# Side-chain substitutions in a minibinder against Tegacovirus non-structural protein 3a

The target was non-structural protein 3a from Tegacovirus.

Target sequence: MDIVKSIYTSVDAVLDELDCAYFAVTLKVEFKTGKLLVCIGFGDTLLAAKDKAYAKLGLSIIEEVNSHIVV

Starting binder sequence: KITFNFIFDLNTVEDQENLLEKIESDLEKGKKSGMSTKAMKILIKYLMDIIVVFLGVEAEPPENDSVDRLEKAFKKLYKKAKAKVAREKAAANN

Predicted starting complex, target first:
């Protein structure tokens, strides 16, 4: 998170007529370098969707850090 | 099919305060809009989930699904979240 400038979060819930739920968590991320990233996680619970979105962010953060280390 | 969209920032303690204010406002809008009992229960549960998941406040599951019971559970959770955010704001200002 040290290389992240800001995160803009969108939570969407889609509920069918049987009260089944689909959640989407979208993270619009700006890095301190000015680079922009969108991470989307889906799940049948809000926690699952959030965890998946943050897992994708974590992978992207690792990639960004590695691009600075591998010089 | 019922859809909800909720957009917020979580970069600062002030953003956490703004999130709680928006959550309470959206609950009040739902109450005033004449939502069905089913839709109102869904809204309350969804807003409570946002508090739990994104503000890290634990909630007791409600024992039944009446709108009144869910709203009481929401107010209890909201009060806990507000107190947590106020403590974090005070610590950040020190």
């Amino acid at each position: 998170m040290d290389i992240v400038k800001s995160i803009y979060t969108s939570v969407d819930a889609v509920l069918d007529e049987l009260d089944c739920a689909y959640f989407a968590v979208t993270l619009k991320v700006e890095f301190k370098t000015g680079k922009l990233l969108v991470c989307i996680g889906f799940g049948d619970t809000l926690l699952a969707a959030k965890d998946k979105a943050y897992a994708k962010l974590g992978l992207s953060i690792i990639e960004e850090v590695n691009s600075h280390i591998v010089v | 099919k019922i859809t909800f969209n909720f957009i917020f920032d979580l970069n600062t303690v002030e953003d956490q305060e703004n999130l709680l204010e928006k959550i309470e406002s959206d609950l009040e809008k739902g109450k005033k809009s004449g939502m069905s009992t089913k839709a109102m229960k869904i809204l309350i549960k969804y807003l409570m989930d946002i508090i739990v998941v994104f503000l890290g406040v634990e909630a007791e599951p409600p024992e039944n699904d009446s709108v009144d019971r869910l709203e009481k559970a929401f107010k209890k959770l909201y009060k806990k979240a507000k107190a947590k955010v106020a403590r974090e704001k005070a610590a950040a200002n020190n």

All structures and effects on binding described here were computed by a prediction model, and none was measured in a laboratory.

The first mutant carried I50Y, in the binder's second helix, where Ile50 had only grazed target Leu46. Introduced into the starting design, which served as the parent, it produced a large loss in predicted binding. The model could not place the mutant on the target with confidence, perhaps because a tyrosine ring needed more room than the site offered.

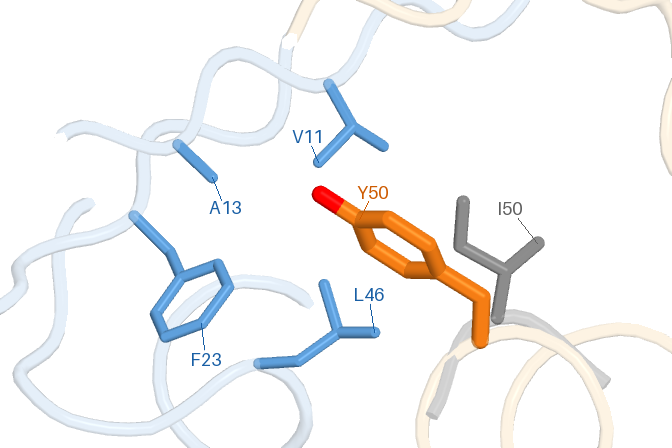
Binder substitution I50Y, with the old side chain in gray, the new one in orange, and target Val11, Ala13, Phe23 and Leu46 in blue. Dashes in these pictures mark polar contacts in a single prediction; the description keeps to bonds found in a majority of the models.

The next mutant combined F6S, Y46F and F54V. Phe6, on the binder's first strand, had made a backbone hydrogen bond with target Val11. From the second helix, Tyr46 had touched target Val11, Ala13 and Phe23, and Phe54 had nestled among target Thr9, Val11, Val25, Leu46 and Lys50. When evaluated, this binder was predicted to bind far more weakly than the parent. No reliable complex emerged. Shrinking the well-surrounded Phe54 was a plausible cause, though it was not tested alone.

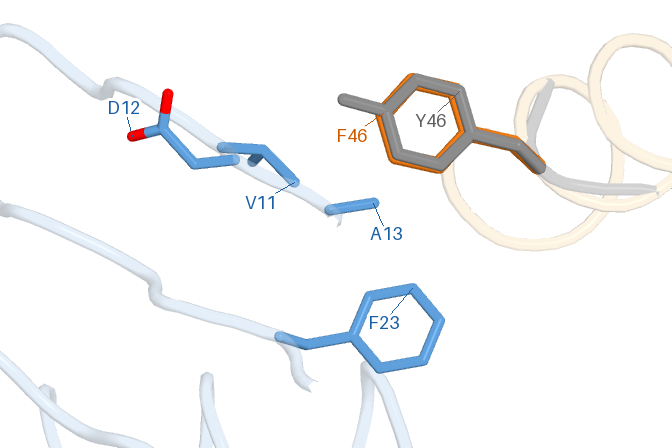
Y46F, overlaid on the parent's pose, near target Val11, Ala13 and Phe23.

T3S, D9S and F54R changed binder Phe54 again, along with Thr3 and Asp9, which had rested on target Val14 and Tyr8, respectively. Under these substitutions, the modelled interface became much weaker. The binding geometry was uncertain. Burying a charged arginine in a largely nonpolar patch may have been costly.

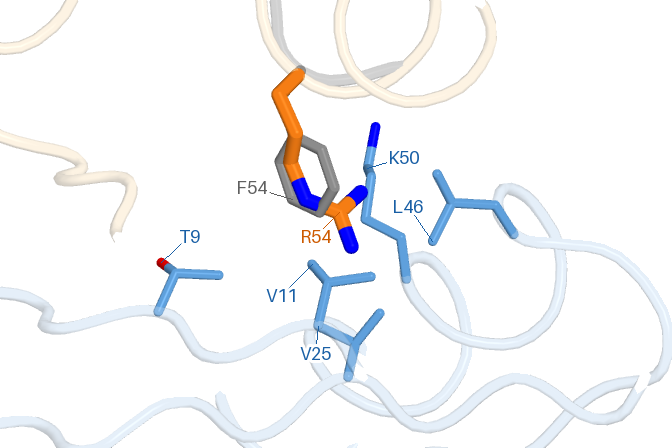
F54R, overlaid on the parent's pose, among target Thr9, Val11, Val25, Leu46 and Lys50.

F6V shortened the strand residue whose backbone paired with target Val11. With it in the binder, predicted binding was about on par with the parent, which was kept. Val6 made the same hydrogen bond, probably because backbone pairing did not require a ring. Binder Ile50 gained a contact with target Val11, while contacts with target Leu15 and Glu17 were lost elsewhere.

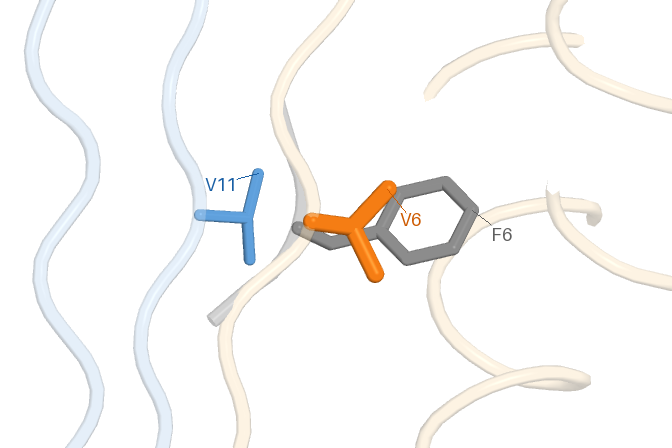
F6V beside target Val11.

F6L, F8N and F54H replaced three binder phenylalanines, of which Phe8 had paired with the backbone of target Thr9 and leaned on Thr9 and Val11. Introduced into the parent, they produced a large loss in computed binding. The mutant lacked a dependable placement, possibly because polar side chains at positions 8 and 54 could not replace the lost hydrophobic packing.

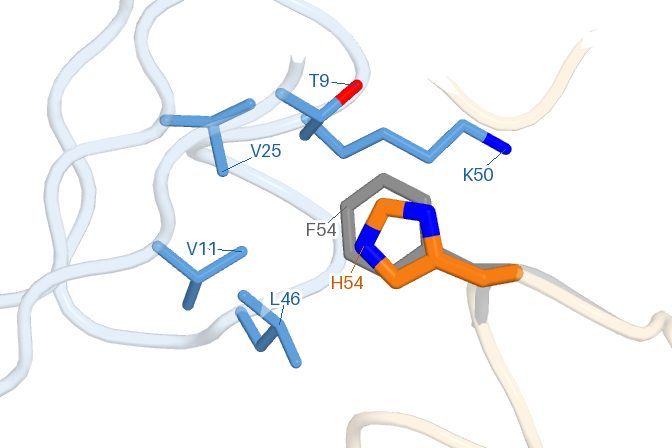
F54H, overlaid on the parent's pose, among target Thr9, Val11, Val25, Leu46 and Lys50.

I42F put a ring on the second helix, where Ile42 had touched target Leu15. This binder was predicted to bind far more strongly and became the parent. Phe42 reached target Ala13, Val14, Leu15, Ala21 and Phe23. Neighboring contacts shifted too, with binder Ile2 and Lys38 replacing Phe4 against target Leu15. The ring likely filled a hydrophobic patch that isoleucine had left mostly uncovered.

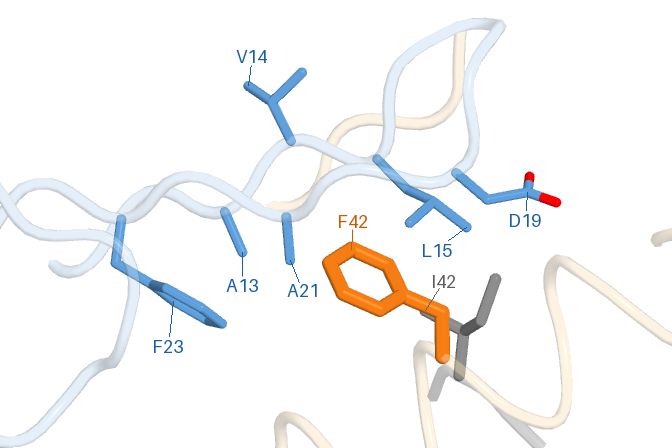
I42F among target Ala13, Val14, Leu15, Ala21 and Phe23.

F42Y added a hydroxyl to the ring covering that patch. Under this substitution, the modelled interface became weaker. Tyr42 kept only the contact with target Leu15, suggesting that its polar tip fitted poorly among the nonpolar side chains.

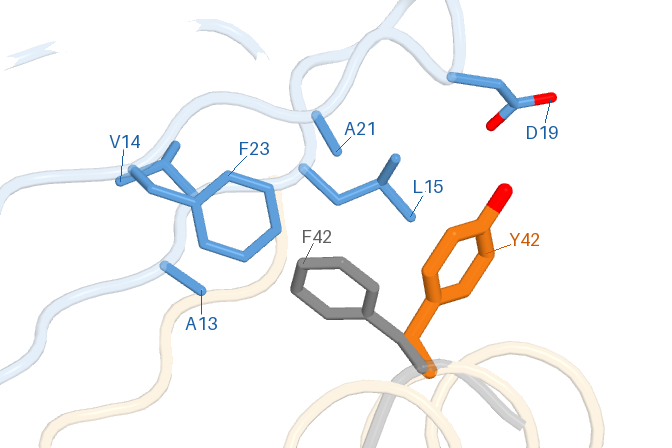
F42Y among target Ala13, Val14, Leu15, Ala21 and Phe23.

F42L exchanged the same ring for a branched side chain. The prediction was a poorer binder than the parent. Leu42 also touched only target Leu15, and binder Lys38 lost a salt bridge with target Asp19. Hydrophobicity alone seemed insufficient without phenylalanine's reach and flat shape.

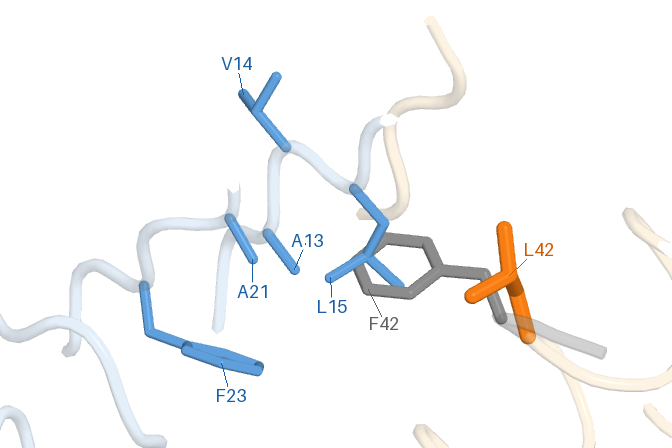
F42L among target Ala13, Val14, Leu15, Ala21 and Phe23.

I2M and I50W came together. Binder Ile2 had held target Leu15 through both backbone pairing and packing, while Ile50 had brushed target Leu46. Introduced into the parent, the pair produced a large loss in expected binding. The model found no convincing arrangement. Taken with I50Y, this suggested crowding at position 50, although methionine could have contributed.

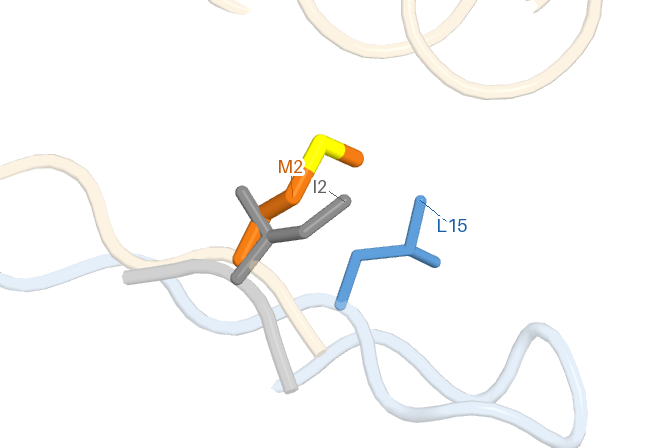
I2M beside target Leu15.

K1P and D9S altered the loops flanking the binder's strand. Lys1 had rested on target Val14, and Asp9 now only skimmed target Ile7 and Tyr8. When evaluated, this binder was predicted to bind more strongly, and both substitutions were carried forward. Ser9 settled against target Tyr8, while Pro1 lightly touched the stretch from target Val14 to Glu17. A stiffer terminus or one less negative charge near an acidic target might have helped.

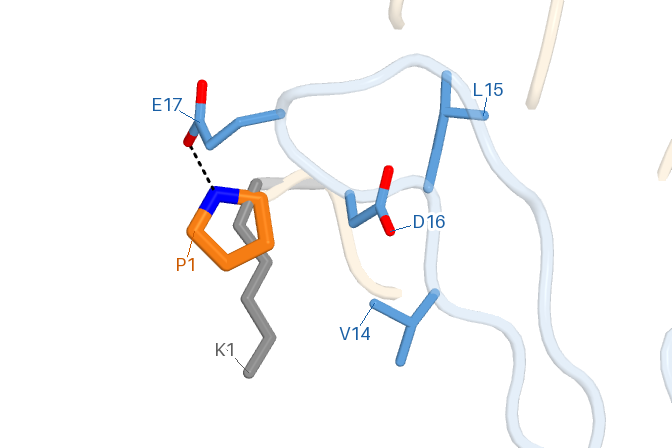
K1P near target Val14, Leu15, Asp16 and Glu17.

The next mutant carried T3D, F8H and Y46V. Binder Thr3 had touched target Val14, Phe8 had covered target Thr9 and Val11, and Tyr46 had met target Val11 and Ala13, with a hydrogen bond to the Val11 backbone. Under these substitutions, the computed interface became weaker. Asp3 kept its contact, but His8 retained only backbone pairing and Val46 reached only target Ala13. Lost aromatic packing around target Val11 was a likely reason.

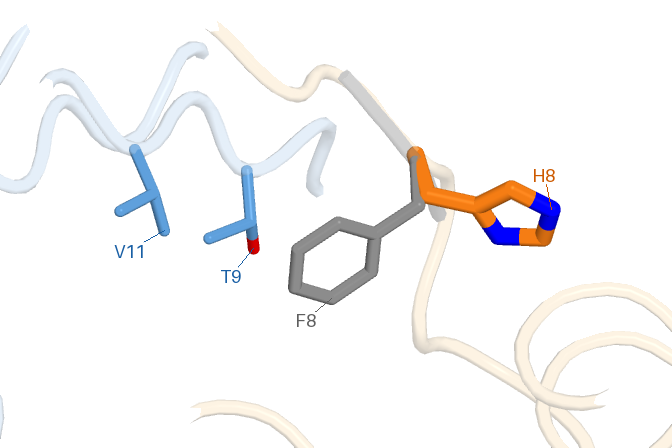
F8H beside target Thr9 and Val11.

P1F and S9V revisited the loops, replacing the loosely contacting Pro1 and the serine lying against target Tyr8. With them, the binder was expected to be poorer than the parent. Phe1 touched target Val14, Asp16 and Glu17, and Val9 stayed on target Tyr8. The added contacts did not explain the loss, though an oily ring may have been a poor partner for two acidic residues.

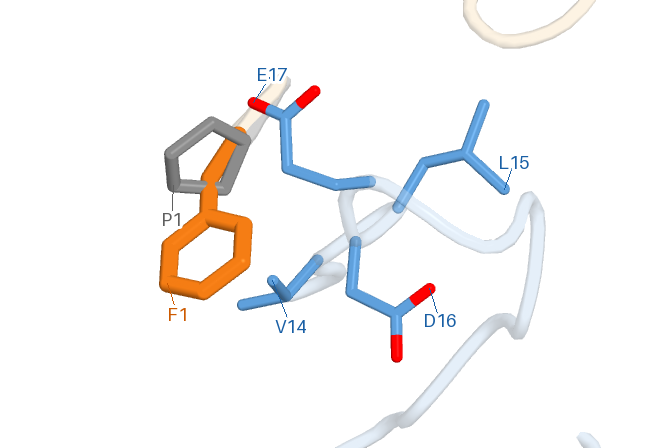
P1F near target Val14, Leu15, Asp16 and Glu17.

P1M, F6L and I7E changed the terminal proline, the backbone-paired Phe6, and Ile7, a strand residue resting on target Ser10. Introduced into the parent, they produced essentially no net change in predicted binding and were not kept. Glu7 hydrogen-bonded to target Tyr8, Leu6 preserved the pairing, and the Met1 backbone bonded to target Glu17. Binder Tyr46 lost its hold on target Val11, as did Ser9 on target Tyr8, so gains and losses may have cancelled.

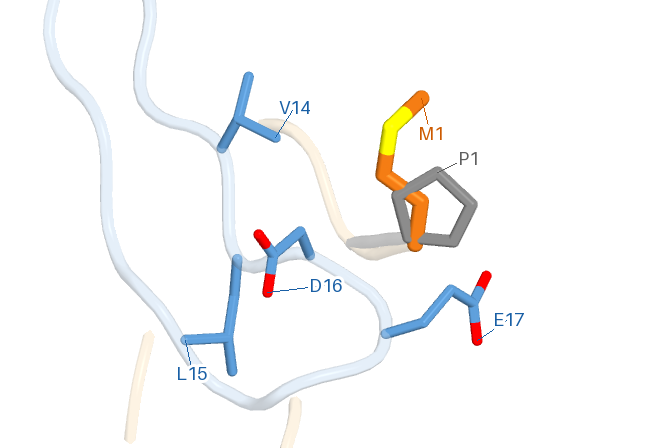
P1M near target Val14, Leu15, Asp16 and Glu17.

Y46F, I51L and E88K all lay in the binder's helices. Tyr46 had bonded to the backbone of target Val11 and touched Val11 and Ala13, whereas binder Ile51 and Glu88 had made no lasting contact. This binder was predicted to bind about as strongly as the parent, which stayed in place. Phe46 kept both packing contacts, and the other two positions remained off the interface. The tyrosine hydroxyl appeared dispensable.

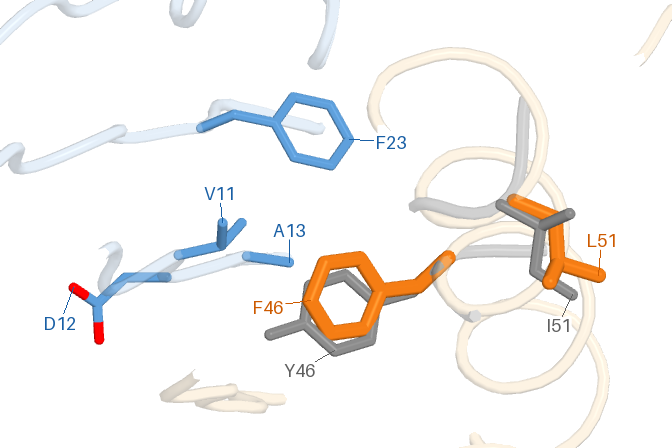
Y46F and I51L, shown with target Val11, Asp12, Ala13 and Phe23.

F6L, I7E and Y46F were then combined, at positions that had faced target Ser10, Val11 and Ala13. Under these substitutions, the modelled interface became stronger, and this mutant became the parent. Leu6 kept the backbone bond, Glu7 hydrogen-bonded to target Tyr8 while touching Ser10, and Phe46 covered target Val11 and Ala13. Binder Ile50 also closed against target Val11 and Leu46. The gain may have come from adding the Tyr8 bond while preserving packing around Val11, but no single substitution could be credited.

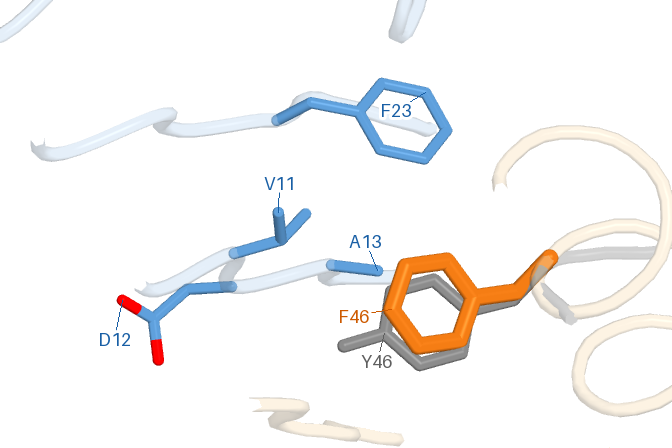
Y46F near target Val11, Asp12, Ala13 and Phe23.

L6F restored the original ring at the strand position paired with target Val11. With it in the binder, expected binding was roughly on par with the parent, so leucine stayed. The backbone bond persisted, although binder Ile50 lost its contacts with target Val11 and Leu46. As with valine, the choice among these hydrophobic side chains seemed to matter little.

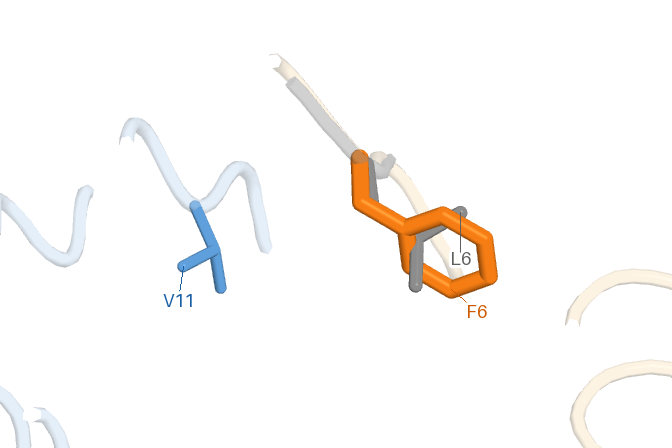
L6F beside target Val11.

The best design carried K1P, F6L, I7E, D9S, I42F and Y46F. It had a confidently modelled interface and was predicted to bind far better than the starting design.

Final binder sequence: PITFNLEFSLNTVEDQENLLEKIESDLEKGKKSGMSTKAMKFLIKFLMDIIVVFLGVEAEPPENDSVDRLEKAFKKLYKKAKAKVAREKAAANN

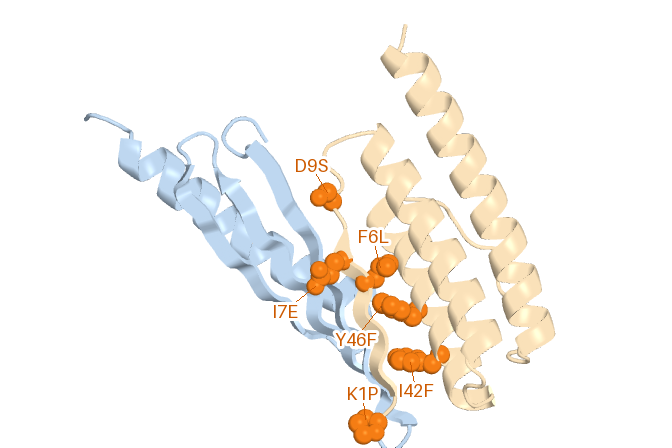
The final complex, with the target in pale blue, the binder in pale orange, and side chains that differ from the start as orange spheres.

The predictions favored a binder that paired a strand with the target's backbone, from Thr9 to Leu15, and covered the adjoining hydrophobic surface with a helix. Binder positions 2, 4, 6 and 8 supplied the pairing, and position 6 accepted phenylalanine, leucine or valine. The clearest side-chain preference was phenylalanine at 42, ahead of isoleucine, leucine and tyrosine. Evidence from combined substitutions also supported Phe8, Phe54 and an aromatic ring at 46, all gathered around target Val11. At the edges, the favored combinations included Pro1, Ser9 and a Glu7 able to hydrogen-bond to target Tyr8.

The predictions disfavored bulky rings in place of binder Ile50. They also went against every mutant that put a polar residue at 8 or a small, polar or charged one at 54, although those substitutions always came with others.